Designing a minibinder against an Enterobacterales DUF3828 domain-containing protein

How can a small helical protein cover a surface where greasy patches lie among charges of both signs? This site, on a DUF3828 domain-containing protein from Enterobacterales, spans helices, strands and loops, and a binder must bury its nonpolar parts while accommodating its polar ones. All structures and effects described here come from a structure prediction model, and real binding may differ.

The target sequence is MSSQVQLKNEKILLALMLFTTLSFADSNVKGAETAALNFNKWYVGQLMQDKSPLTDYSALSKYVTSDTISALKKLYSGDSNDVDIPDVDMFIKAQDYENDWKQVSVISSDFDPVCTNVYISFGAKKEHVVADCMKDKAGIWKVSSVTLIK

The starting binder, 65 residues long, is MAEVLAELLRRSPRAREAYAAYVERRRRAGLLVIDPENPEPMSEIDFDIGFQDFIEAYGLEDLLQ

Initially, the binder's third helix lays Ile45 and Ile49 against the target's helical face and offers Asp46, Asp53 and Glu56 to target lysines. Its second helix meets the target loop around Pro113. Each round makes substitutions in the incumbent, the best binder so far.

What do Arg26Lys and Leu31Asp do together? Arg26, in the second helix, forms a salt bridge with target Asp112, while loop residue Leu31 grazes target Asp112, Tyr119 and their neighbors. The variant is a far poorer predicted binder. It has no reliable pose to inspect, though a new carboxylate near Asp112 is a plausible liability.

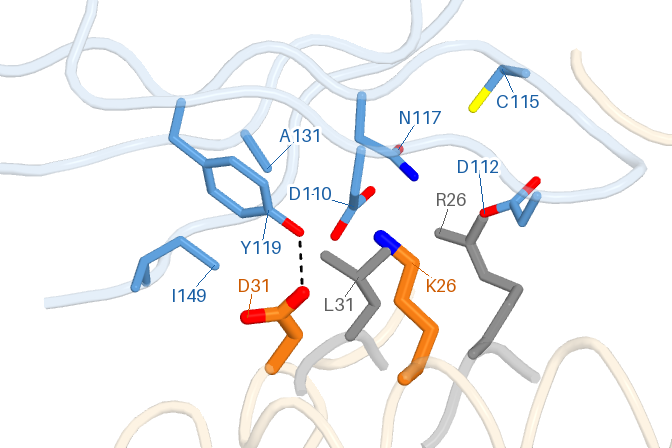
Leu31Asp and Arg26Lys near target Asp112, Asn117 and Tyr119, with old side chains gray, new ones orange and target residues blue. Here and below, any dashes link polar atoms that lie close in one sampled model; the discussion ignores those that don't recur across predictions.

What about Glu24Ala, at a second-helix position with no steady target contact? It is predicted to improve binding, and the variant becomes the incumbent. Ala24 makes no steady contact either, so the interface does not explain the gain. Alanine's preference for helices may contribute.

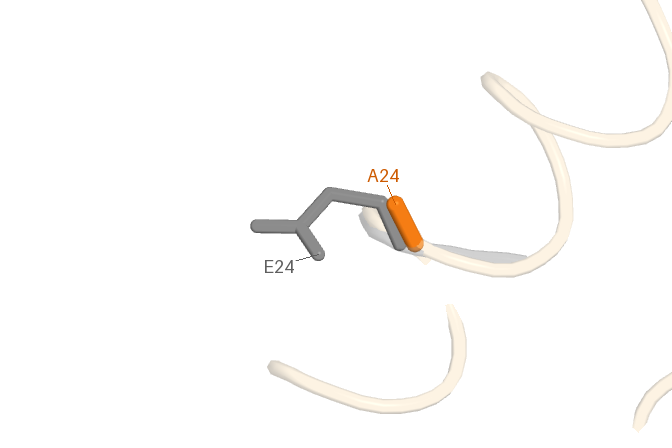
Glu24Ala, with no target residue close enough to be drawn.

How does the third helix respond to Glu44Phe, Ile49Val and Glu56Asp? Glu44 sits near the like-charged target Asp84, and Ile49 rests on target Thr68 and Ala71. Glu56 lies near target Asp67 and pairs with Lys135 and Lys137. The combination is predicted to be deleterious. Phe44 lies against Asp84, Val49 trades Ala71 for Ser145, and Asp56 keeps only the Lys135 bridge. Shorter reach at 49 or 56 may be responsible.

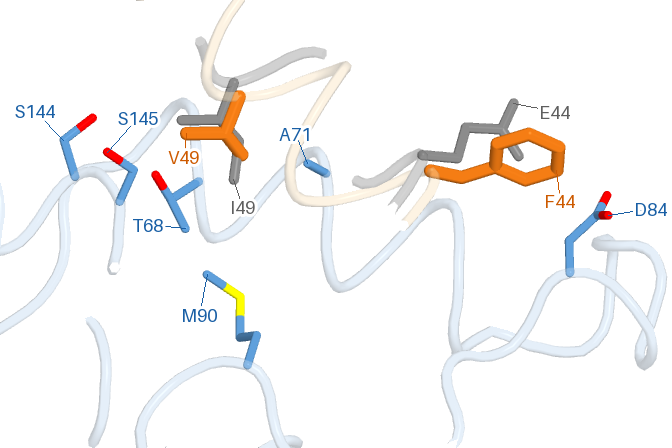
Ile49Val and Glu44Phe with target Thr68, Ala71, Asp84 and Ser145.

Suppose Ile49Val is paired with Arg26Ala instead, changing the residues that meet target Thr68 and Ala71 and target Asp112? Predicted binding is greatly impaired. Ala26 has no steady partner, and Val49 again leaves Ala71. Losing the salt bridge probably adds to any cost of valine, though neither substitution is isolated.

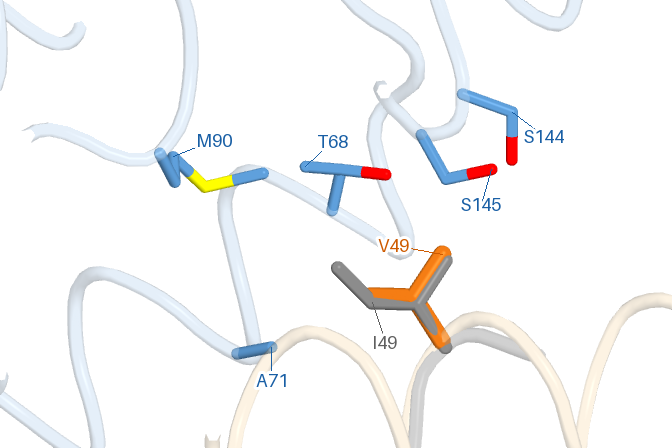
Ile49Val with target Thr68, Ala71, Met90 and Ser145.

What follows from Glu44Lys with Gln52Ser? Both lie in the third helix, Glu44 near target Asp84 and Gln52 brushing target Asp67. This is a better predicted binder, and both substitutions are kept. Lys44 rests against Asp84 without a salt bridge, while Ser52 still only brushes Asp67. Relief of charge repulsion is the likeliest reason, although serine may contribute.

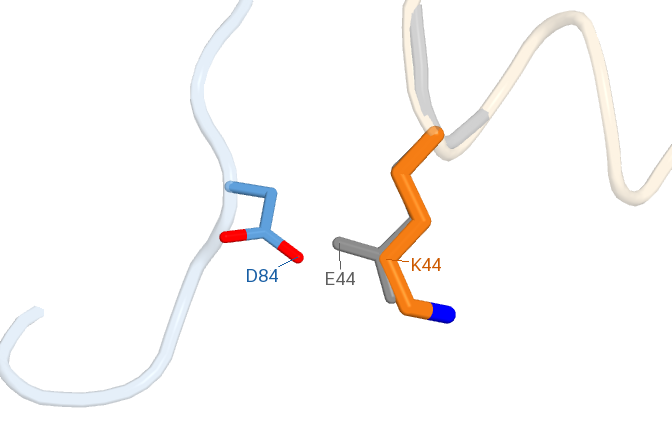
Glu44Lys beside target Asp84.

What does Arg26Glu alone do, at the position paired with target Asp112? The substitution is predicted to impair binding. Glu26 puts acid beside acid, and binder Asp53 loses its packing on target Val114. Replacing attraction with repulsion probably accounts for the loss.

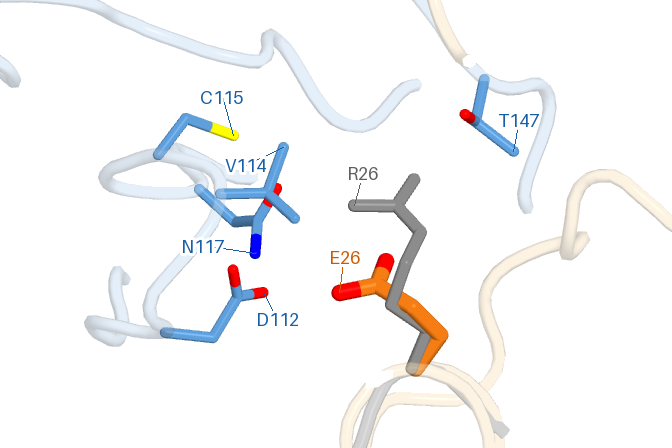
Arg26Glu with target Asp112, Val114 and Asn117.

How do Ile45Pro and Asp53Ala fare? Ile45 nestles among target Ala71, Leu72, Leu75 and Met90. Asp53 touches target Val114, forms a salt bridge with Lys135 and hydrogen-bonds to Ser144. The pair is predicted to be strongly deleterious. Pro45 gains Pro86 but leaves Ala71 and Leu72, Ala53 loses the polar bonds, and binder Ile49 parts from target Thr68. Proline may fill the hydrophobic patch poorly, but the two effects cannot be separated.

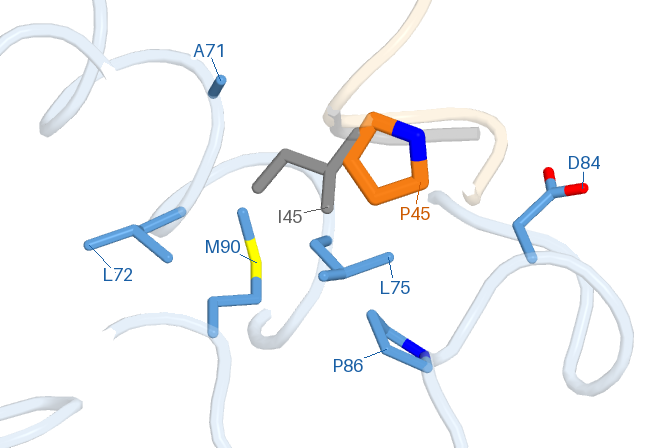
Ile45Pro among target Ala71, Leu72, Leu75, Pro86 and Met90.

What happens with Gly30Met, Lys44Leu and Ala57Lys? Loop residue Gly30 skims target Ile149, while in the third helix Lys44 meets target Asp84 and Ala57 meets target Val114. The result is a much poorer predicted binder. No dependable pose emerges, so the cause is uncertain. Lysine could crowd Val114, or the loop could need glycine's flexibility.

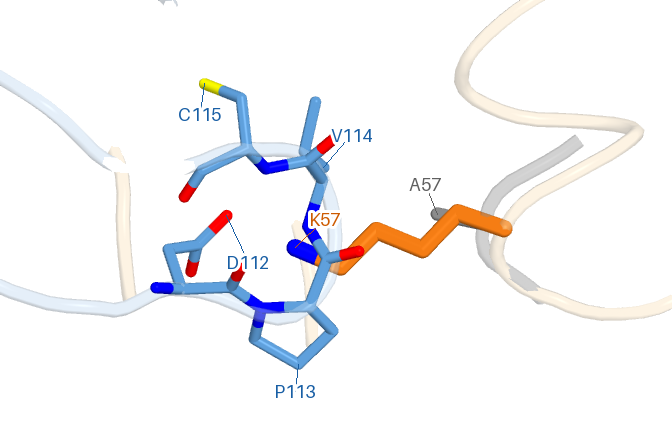
Ala57Lys, laid onto the earlier design's pose, near target Pro113 and Val114.

And Arg25Asn, Leu32Asn and Gly50Lys together? In the incumbent, second-helix Arg25 bonds to target Asp112 and the Phe111 backbone, loop residue Leu32 rests on target Thr147, and third-helix Gly50 has no steady partner. The set is predicted to be beneficial and is carried forward. Both asparagines barely reach the target, and binder Arg26 loses its Asp112 bridge. Lys50, however, lies along target Ser145 and hydrogen-bonds to Thr147 and the Val146 backbone. This new hold on the strand may outweigh the losses.

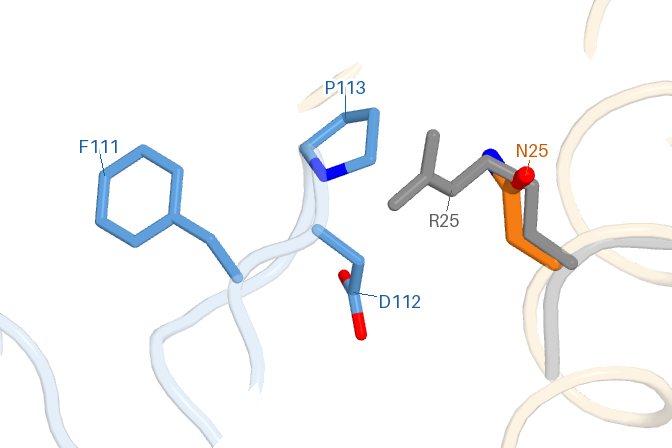
Arg25Asn beside target Phe111, Asp112 and Pro113.

What is the effect of Ser43His, where the loop before the third helix touches target Pro86? It is predicted to be neutral, so serine stays. His43 keeps that contact and adds a hydrogen bond to target Asp87, which may gain little over bonding to water.

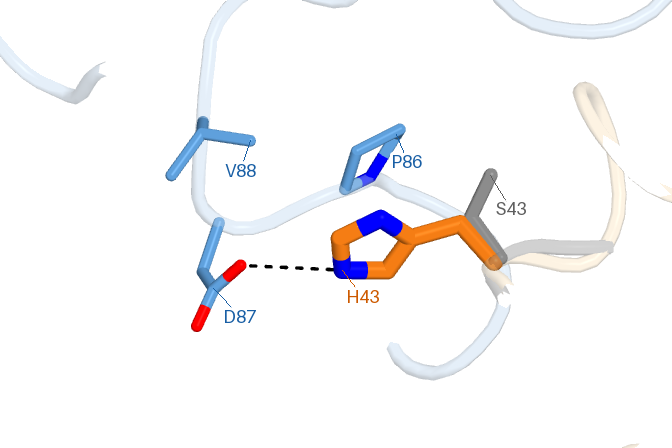
Ser43His with target Pro86, Asp87 and Val88.

How does Ile45Leu suit the patch of target Ala71, Leu72, Leu75 and Met90? Predicted binding is about the same, and isoleucine remains. Leu45 keeps those partners and adds target Pro86, suggesting that the patch accepts either shape of a large aliphatic side chain.

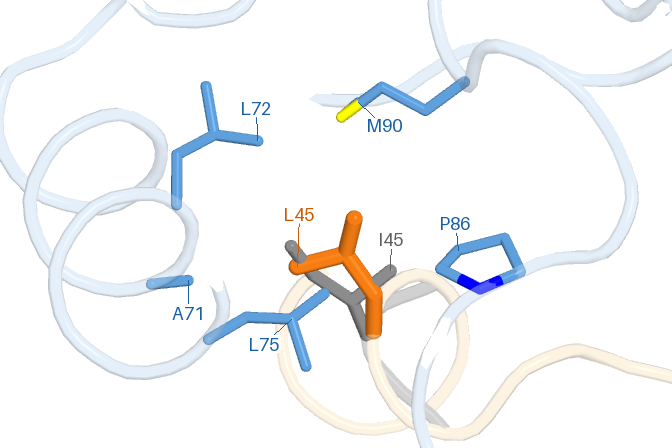
Ile45Leu among target Ala71, Leu72, Leu75, Pro86 and Met90.

What does Lys44Arg change at the contact with target Asp84? The variant is neither a better nor a poorer predicted binder, and lysine is retained. Arg44 rests on the same aspartate, so either long, positive side chain seems to serve.

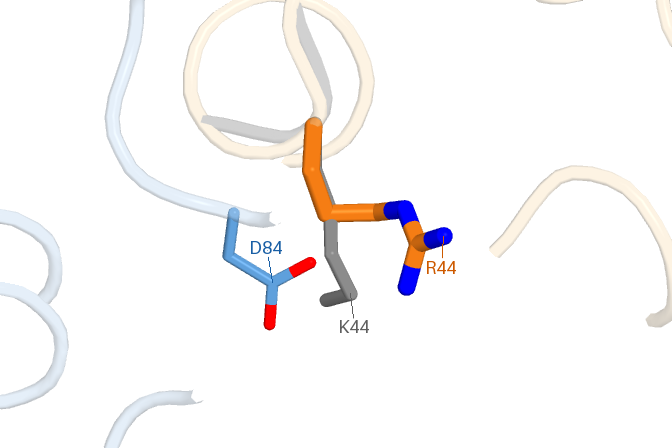
Lys44Arg beside target Asp84.

What comes of Arg26Glu, Lys50Glu and Tyr58Val? Arg26 now only grazes target Asn117 and Thr147, Lys50 holds the target strand from Ser145 to Thr147, and third-helix Tyr58 leans on target Pro113. They are predicted to impair binding severely. The pose shifts, Glu26 approaches target Asp112, and neither Glu50 nor Val58 keeps a steady contact. The binder also loses its hold on target Tyr119 and its Asp53 bridge to target Lys135. Repulsion and lost contacts probably combine.

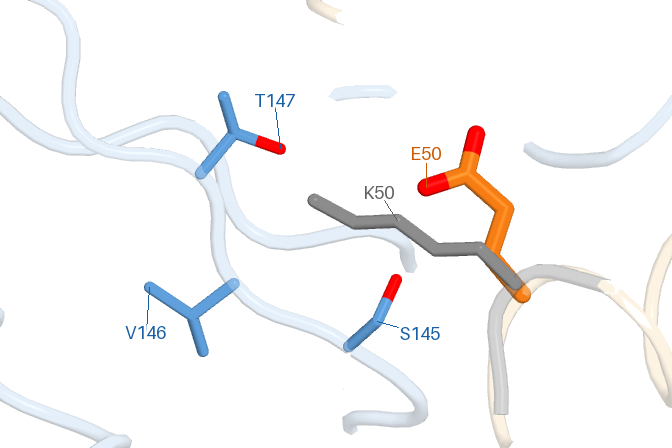
Lys50Glu with target Ser145, Val146 and Thr147.

Where do Lys50Met and Asp53Ala lead, given that Lys50 bonds to target Val146 and Thr147, and Asp53 to target Lys135 and Ser144? Together they are predicted to be neutral, and the incumbent stands. Those bonds vanish, but Met50 settles on target Val114, while binder Arg26 regains target Asp112 and bonds to Asn117. These gains may compensate. Since Ala53 is tolerated here, proline looks the likelier cause of the earlier loss with Ile45Pro, though the backgrounds differ.

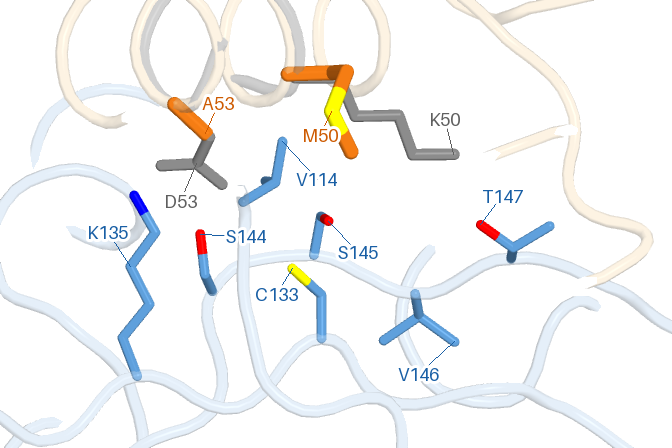
Asp53Ala and Lys50Met with target Val114, Lys135, Ser144 and Thr147.

What does Asp46Glu do at the third helix's salt bridge with target Lys93? Predicted binding hardly changes, so aspartate stays. Glu46 keeps the bridge, although binder Lys50 loses its bond to the target's Val146 backbone. Either acid apparently reaches the lysine.

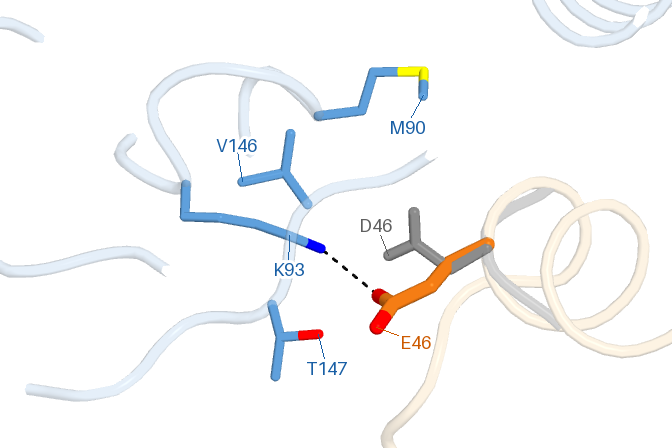
Asp46Glu with target Met90, Lys93, Val146 and Thr147.

What about Asn32Ser with Asp53Thr? Asn32 skims target Thr147, and Asp53 bonds to target Lys135 and Ser144. This makes a poorer predicted binder. Ser32 is as marginal as asparagine, while Thr53 loses both bonds and binder Leu31 moves from target Thr147 to Asn117. Arg26 again regains target Asp112, but without the Met50 packing seen alongside Ala53, that may be too little compensation.

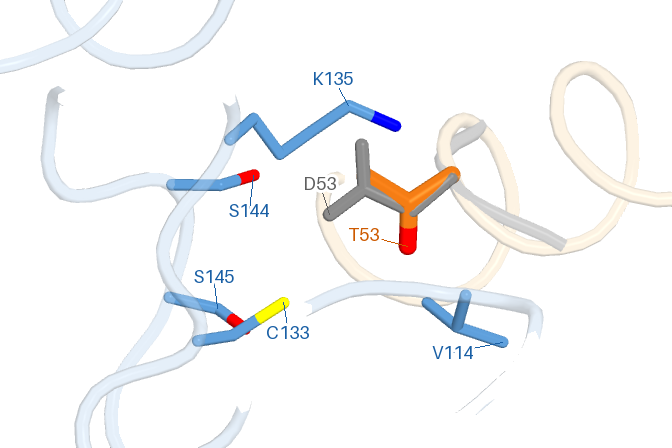
Asp53Thr with target Val114, Lys135 and Ser144.

How do Leu31Phe and Lys50Gln compare with the incumbent, where Leu31 rests on target Tyr119 and Thr147 and Lys50 bonds to the target strand? They are predicted to be deleterious. Phe31 adds target Asn117 and Ala131, but the backbone of binder Ala29 loses its hydrogen bond to Tyr119, and Gln50 barely reaches the strand. The ring may displace the loop, and glutamine seems to replace neither lysine's bonds nor methionine's packing.

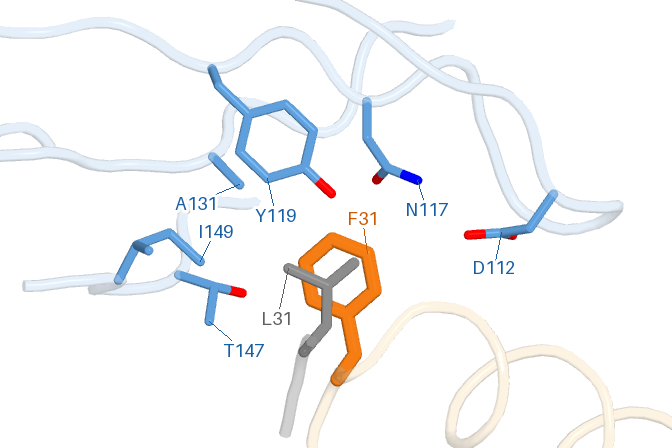
Leu31Phe with target Asn117, Tyr119, Ala131 and Thr147.

The best design overall carries Glu24Ala, Arg25Asn, Leu32Asn, Glu44Lys, Gly50Lys and Gln52Ser. It is a far better predicted binder than the start, with a confidently modelled interface.

Its sequence is MAEVLAELLRRSPRAREAYAAYVANRRRAGLNVIDPENPEPMSKIDFDIKFSDFIEAYGLEDLLQ

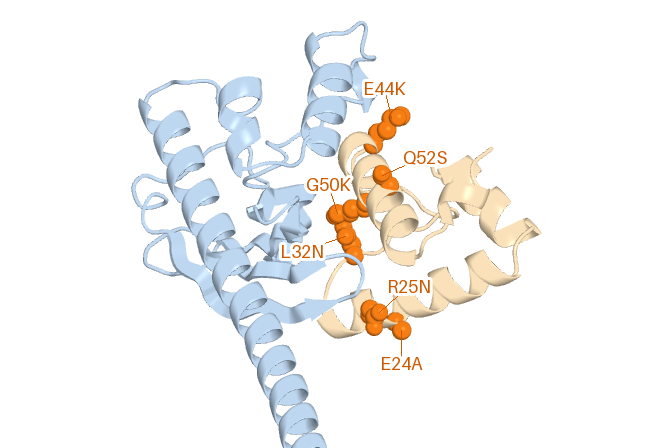
The final complex, with the target pale blue, the binder pale orange and side chains that differ from the start as orange spheres.

What, then, does this target want? The predictions favor an interface carried by the binder's third helix, with isoleucine or leucine at 45 against target Ala71, Leu72, Leu75 and Met90, and Ile49 against target Thr68 and Ala71. They favor lysine or arginine at 44 beside target Asp84, either acid at 46 for target Lys93, and Glu56 for target Lys135 and Lys137. Lys50 and Asp53 supply polar bonds to the target's strands, though methionine and alanine together do about as well. Binder Tyr22, Ala57 and Tyr58 cover target Pro113 and Val114, while Ala29 and Leu31 hold target Tyr119.

The clearest thing to avoid is an acid at binder position 26, near target Asp112, where arginine is the safest choice. Acids at 31, 44 and 50, proline at 45, valine at 49, threonine at 53 and bulkier residues at 31 or 57 also look unfavorable in the predictions, though each is judged only alongside other substitutions.